# Mutating a minibinder against a sulfur carrier protein

The target was the sulfur carrier subunit of molybdopterin synthase from *Alcaligenes*. Its binding site comprised several strands, bearing aromatic side chains, and the surrounding loops.

Target sequence: MTSPLTLRVLYFAQVAERTGQRQENWEWPQEGTVQQWTDALLQRHPNLSDMAGRLHVAVNQFHAKPTDPVRPGDEVAVFEPVTGG

Starting binder, 63 residues: PPLGPPRTPAERRAEDATVARRELEILIRIVRNAERRGEASDELRRIYEAHVRRARRAARRAQ

Backbone model:
Amino acid sequence: MTSPLTLRVLYFAQVAERTGQRQENWEWPQEGTVQQWTDALLQRHPNLSDMAGRLHVAVNQFHAKPTDPVRPGDEVAVFEPVTGG
Amino acid sequence: PPLGPPRTPAERRAEDATVARRELEILIRIVRNAERRGEASDELRRIYEAHVRRARRAARRAQ
Repeated sequence: MTSPLTLRVLYFAQVAERTGQRQENWEWPQEGTVQQWTDALLQRHPNLSDMAGRLHVAVNQFHAKPTDPVRPGDEVAVFEPVTGG
Repeated sequence: PPLGPPRTPAERRAEDATVARRELEILIRIVRNAERRGEASDELRRIYEAHVRRARRAARRAQ
């Protein structure tokens, strides 16, 4: 099967700077959780590690919790926390 | 910053403005959806405001 078993990942602002790209097609053949995907994100993009646990994730334009599902075909946006100052 | 691709500075500024506007459009929807669910946080709103400022700056630089 070669159907789009992928996520459309969008990297905003400093996340885009750290990953070197504004978007990525991400193979994701079966449903997982936001936490599982975020763990994989940090493995693929270790330059985000200092933000671990503080990144914001939205799935299909809904701000998501770590237990929310991420399914093949979803759009996933990732954006950084605001630092004080 | 130094130029990476061979595009002109004016083309680069136009691309930056386009990107910032599209990011803001998506973020607006994320914030509105969170507000409808009673889940909008102060941090999410501050992230939105930071993106507004980024988009305005990019638009001015592209004029």

Two binder helices faced the site. Each mutation was made in the current lead, the best binder so far, and judged against it. All structures and binding effects described here were computed rather than measured.

## Glutamate 15 to tyrosine

Glu15, in the binder's first helix, had no steady target contact. The model suggested that tyrosine raised affinity, and the mutant became the current lead. Tyr15 only grazed target Arg22. Aromatic rings can pair with arginine, but so faint a contact hardly explained the gain.

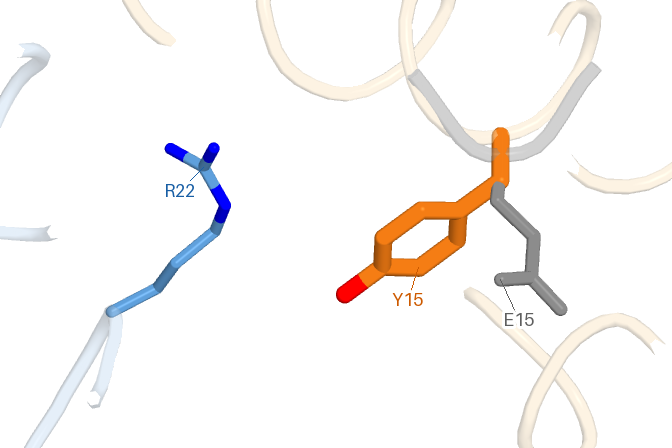
Glutamate 15 to tyrosine beside target Arg22, with the old side chain gray, the new one orange and the target blue. Dashes in these pictures mark polar contacts in a single prediction; only those that persist from model to model count as bonds in the text.

## Arginine 37 to tryptophan

Arg37, in the first helix, rested against target Phe62. With tryptophan, the predicted interaction suffered greatly. Trp37 scarcely reached Phe62, and its rigid bulk may have suited this loop poorly.

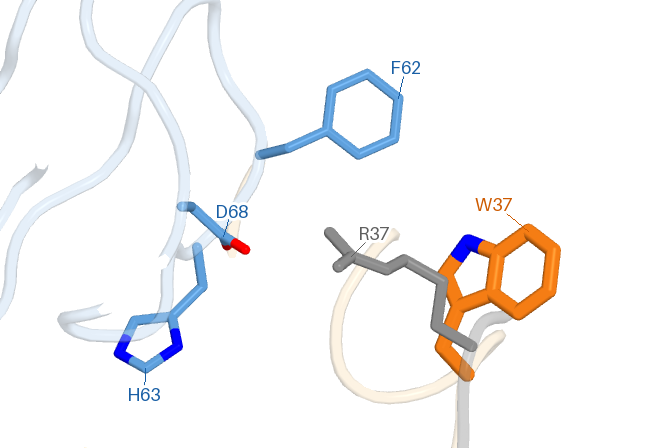
Arginine 37 to tryptophan, with target Phe62, His63 and Asp68.

## Leucine 27 to methionine

Leu27, in the first helix, touched target Phe79. Methionine was classified as affinity-enhancing in the prediction and was carried forward. Met27 reached both Phe12 and Phe79 on the target's strands, probably because its flexible, unbranched chain could adapt to both rings.

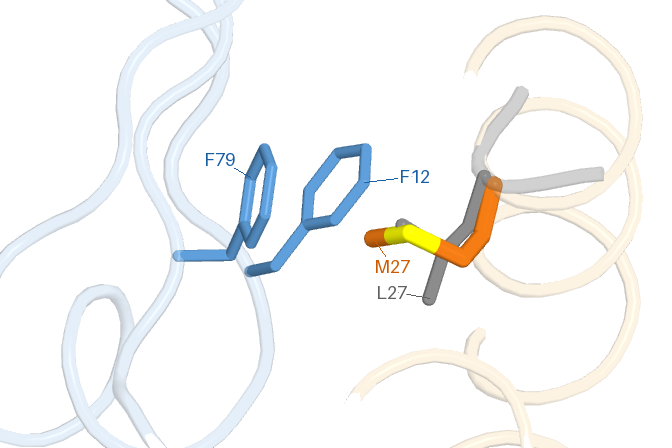
Leucine 27 to methionine, with target Phe12 and Phe79.

## Glutamate 23 to tryptophan

In the current lead, first-helix Glu23 lay against target Phe12, hydrogen-bonded to the Ala13 backbone and formed a salt bridge with target Arg22. Tryptophan left modelled affinity far lower. Trp23 contacted target Leu10, Phe12 and Arg22 and bonded to the Tyr11 backbone, but these contacts apparently could not replace the carboxylate's.

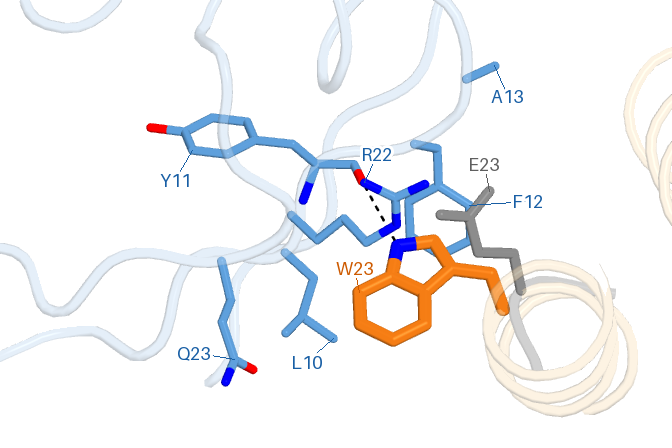
Glutamate 23 to tryptophan, with target Leu10, Tyr11, Phe12, Ala13 and Arg22.

## Arginine 37 to alanine

Binder Arg37, which leaned on target Phe62, was trimmed to alanine. The predicted interaction was essentially unaffected, and the current lead stood. Ala37 made no steady contact, suggesting that arginine contributed little here.

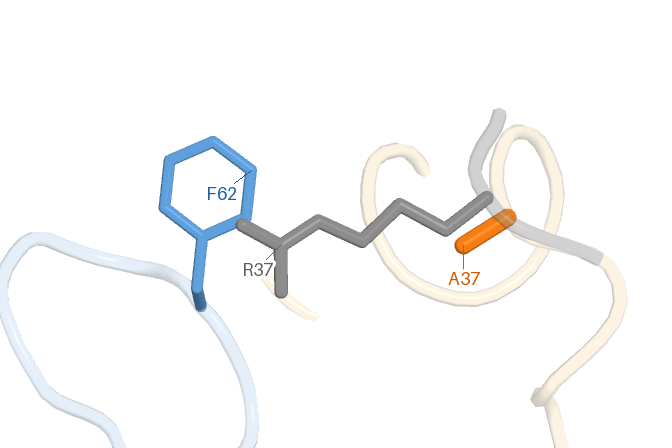
Arginine 37 to alanine, with target Phe62.

## Isoleucine 30 to serine

Ile30, in the first helix, nestled among target Ala58, Gln61, His63 and Phe79. The model classified serine as strongly affinity-reducing. The binder could not be placed reliably, perhaps because a small polar residue left this central patch unfilled.

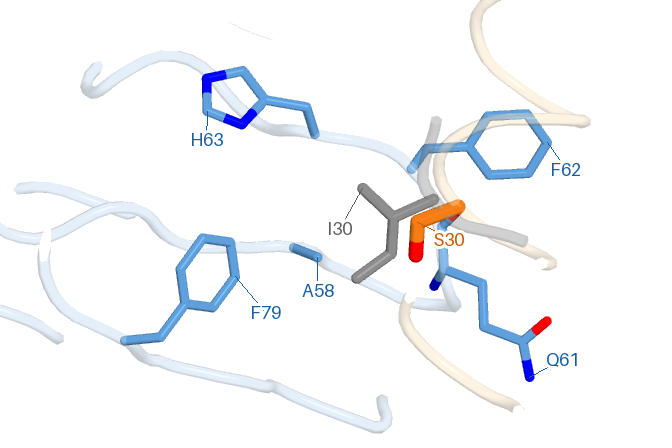
Isoleucine 30 to serine, with target Ala58, Gln61, His63 and Phe79.

## Asparagine 33 to glutamine

Asn33, in the first helix, hydrogen-bonded to the backbone of target Gln61 and touched Phe62. Glutamine left predicted affinity about where it was and was not kept. The longer amide held the Phe62 contact without the hydrogen bond, which therefore seemed dispensable.

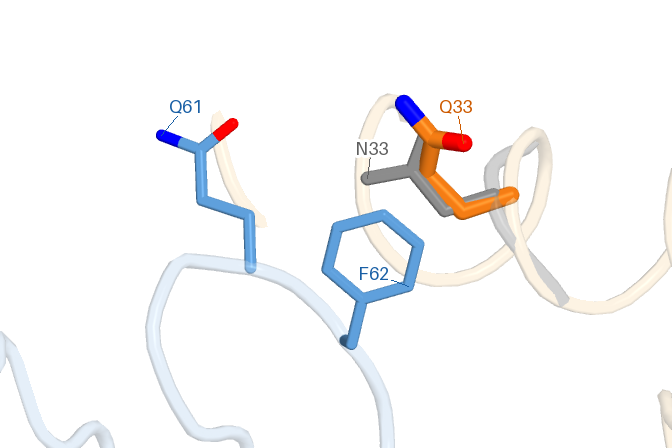
Asparagine 33 to glutamine, with target Gln61 and Phe62.

## Methionine 27 to serine

Binder Met27 spanned target Phe12 and Phe79. With serine, the computed interaction suffered. Ser27 merely brushed Phe79, and the binder shifted, losing contacts that included the bond from its Glu23 to target Ala13. Its own Arg22 bonded to target Gln23 but neared the like-charged target Arg8. Serine was probably too short and polar to cover the rings.

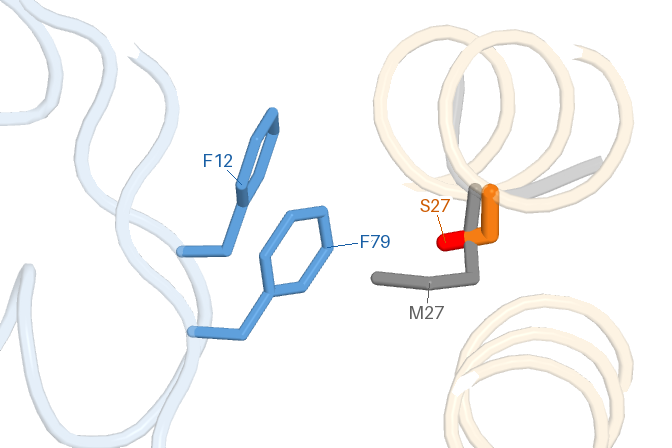
Methionine 27 to serine, with target Phe12 and Phe79.

## Leucine 44 to asparagine

Leu44, in the second helix, sat against target His63 and Phe79. Asparagine was predicted to be strongly affinity-reducing. Asn44 only skimmed target His56 and His63, and the binder moved, its Tyr48 meeting His63 and Phe79. The polar amide seemed a poor substitute for leucine's hydrocarbon surface.

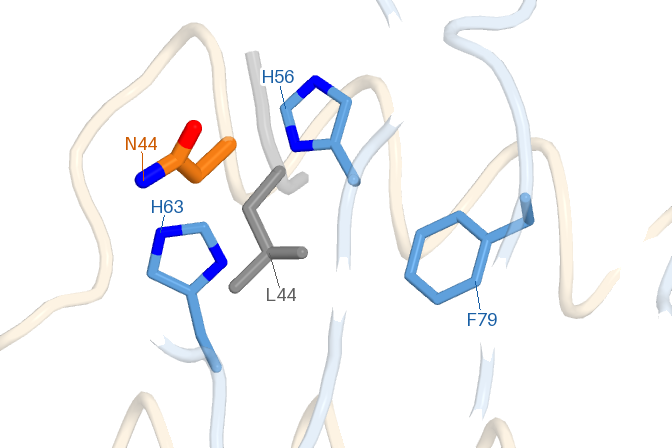
Leucine 44 to asparagine, with target His56, His63 and Phe79.

## Glutamate 23 to isoleucine

Binder Glu23 engaged target Phe12, Ala13 and Arg22. The model suggested that isoleucine left affinity far lower. No dependable binding geometry emerged. Isoleucine's side chain can form neither a hydrogen bond nor a salt bridge, so this result, like tryptophan's, pointed to a need for the carboxylate.

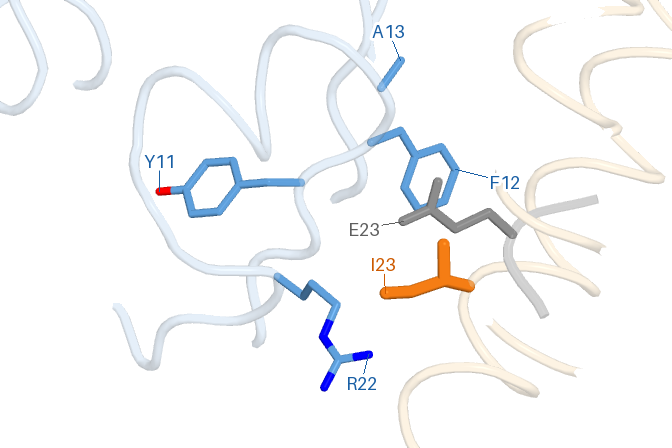
Glutamate 23 to isoleucine, with target Tyr11, Phe12, Ala13 and Arg22.

## Arginine 29 to asparagine

Arg29, in the first helix, lay along target Gln61. The predicted interaction suffered greatly with asparagine. Asn29 kept that contact and even added a hydrogen bond to Gln61, while binder Glu43 lost its packing against target His56. Side-chain length may have mattered, but the local contacts did not explain so large a loss.

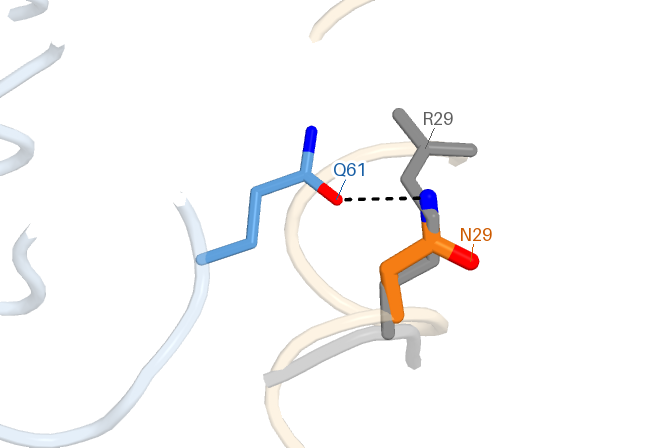
Arginine 29 to asparagine, with target Gln61.

## Isoleucine 47 to leucine

Ile47, in the second helix, fitted against target His56, Phe79, Pro81 and Val82. The model classified leucine as strongly affinity-reducing. Leu47 retained only Phe79 and Val82, and binder Met27 and Leu44 parted from target Phe12 and Phe79, respectively. Because the two side chains are isomers, branching shape was the likely cause.

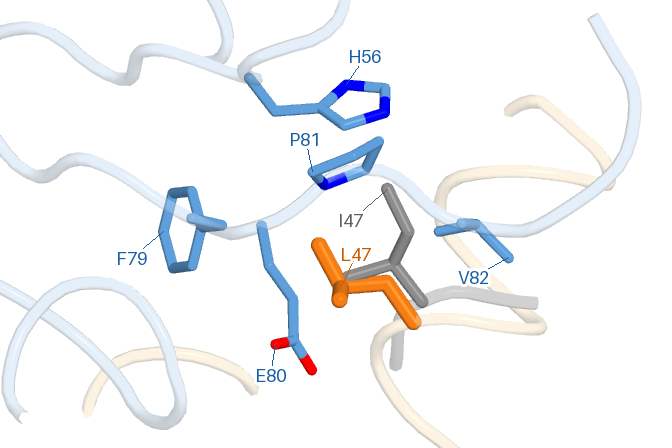
Isoleucine 47 to leucine, with target His56, Phe79, Pro81 and Val82.

## Arginine 29 to methionine

Binder Arg29 flanked target Gln61. Methionine left computed affinity about the same, and arginine was retained. Met29 also lay against Gln61. Taken with the asparagine mutant, this suggested that a long side chain mattered more than charge.

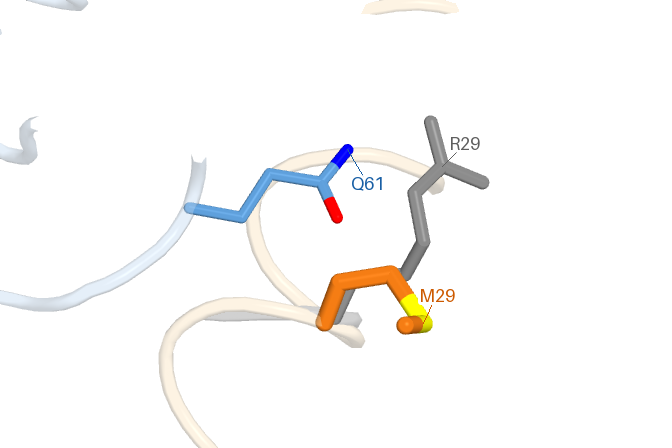
Arginine 29 to methionine, with target Gln61.

## Leucine 44 to aspartate

Binder Leu44 adjoined target His63 and Phe79. With aspartate, the modelled interaction suffered severely. Asp44 made only glancing contact with target His56 and His63, and binder Glu23, Ile30 and Glu43 each lost a contact. Binder Tyr48 again reached His63 and Phe79, apparently without making up for the missing nonpolar side chain.

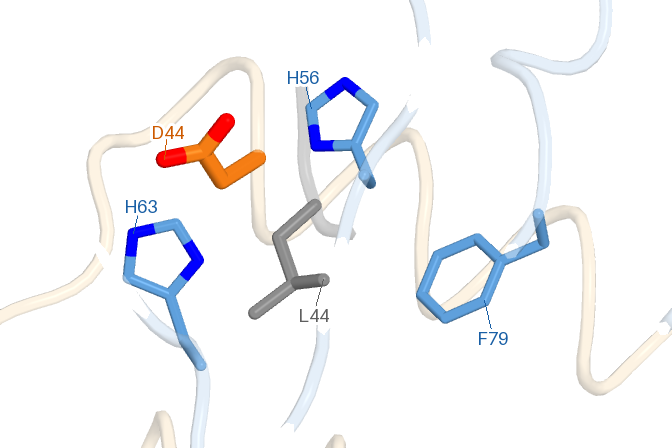
Leucine 44 to aspartate, with target His56, His63 and Phe79.

## Arginine 37 to asparagine

Binder Arg37 bordered target Phe62. Asparagine was predicted to be affinity-neutral and was not adopted. Asn37 hardly met the ring. Since alanine was also tolerated, tryptophan's penalty probably arose from bulk rather than from losing arginine.

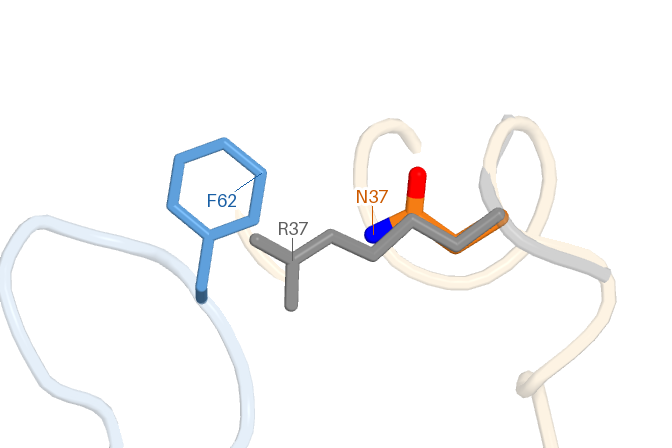
Arginine 37 to asparagine, with target Phe62.

## Isoleucine 47 to asparagine

Binder Ile47 contacted target His56, Phe79, Pro81 and Val82. The model suggested that asparagine lowered affinity. Like leucine, Asn47 lost His56 and Pro81, but it hydrogen-bonded to the backbone of target Glu80, which may have softened the penalty.

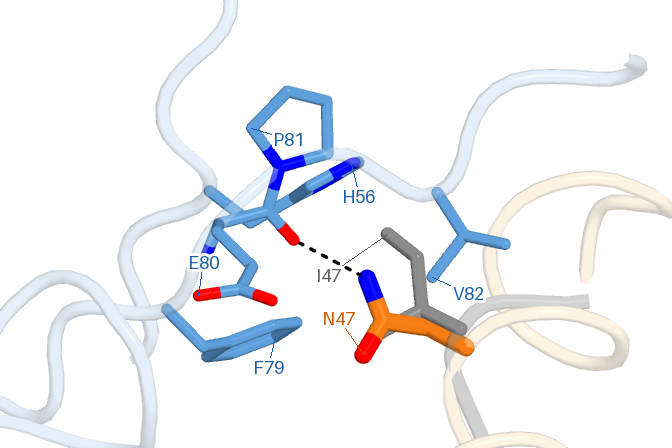
Isoleucine 47 to asparagine, with target His56, Phe79, Glu80, Pro81 and Val82.

## Glycine 4 to proline

Gly4, in a loop near the binder's amino terminus, had no steady target contact. The predicted interaction benefited from proline, and this mutant became the current lead. Pro4 had no steady contact either, so the interface offered no explanation. Proline restricts backbone motion and may have stiffened the loop.

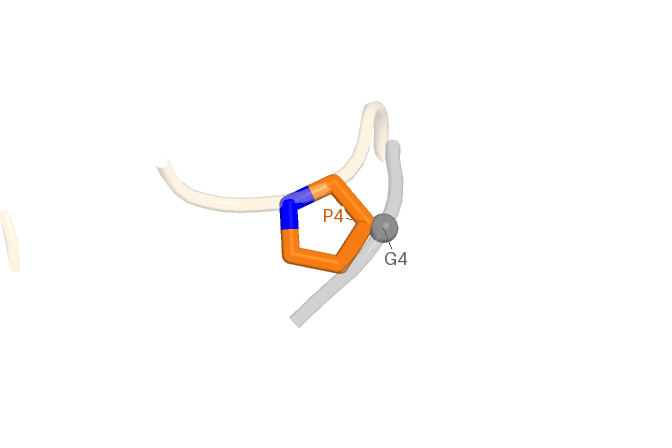
Glycine 4 to proline, with no target residue near enough to show.

## Methionine 27 to phenylalanine

Binder Met27 bridged target Phe12 and Phe79. The model classified phenylalanine as strongly affinity-reducing. Phe27 touched both rings, but binder Glu23 lost its bond to the target's Ala13 backbone. A rigid ring may have disturbed a fit that flexible methionine allowed.

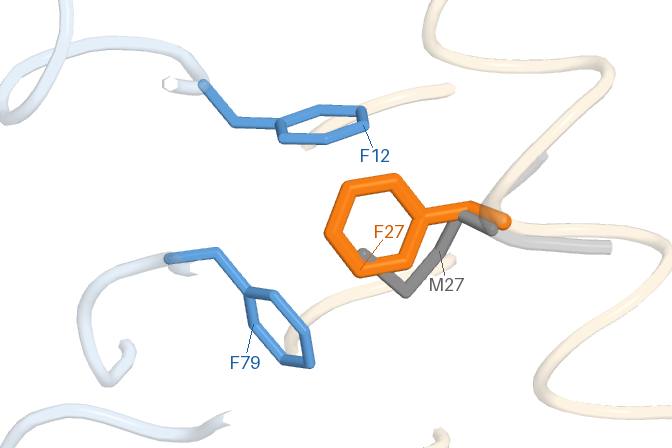
Methionine 27 to phenylalanine, with target Phe12 and Phe79.

## The final design and the target's preferences

The best design combined glycine 4 to proline, glutamate 15 to tyrosine and leucine 27 to methionine. Its predicted binding was far better than the starting binder's, and its interface was modelled with confidence.

Final sequence: PPLPPPRTPAERRAYDATVARRELEIMIRIVRNAERRGEASDELRRIYEAHVRRARRAARRAQ

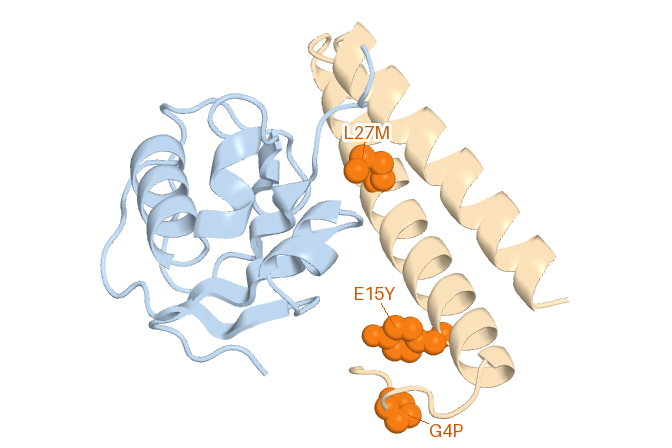
The final complex, with the target pale blue, the binder pale orange and the mutated side chains as orange spheres.

The predictions favored a closely fitted nonpolar core around target Phe79, formed by binder Met27, Ile30, Leu44 and Ile47. Small polar residues were disfavored at all four positions. Shape also appeared to count: flexible methionine, reaching target Phe12, surpassed leucine and phenylalanine at 27, and isoleucine surpassed leucine at 47. Beside this core, the model preferred glutamate to nonpolar residues at binder position 23, where it paired with target Arg22 and the Ala13 backbone.

Along the target loop bearing Gln61 and Phe62, the predictions favored a long side chain at binder position 29, accepted either amide at 33, and tolerated small residues but not tryptophan at 37. They also favored binder Pro4 and Tyr15, although neither held a steady target contact in the final complex.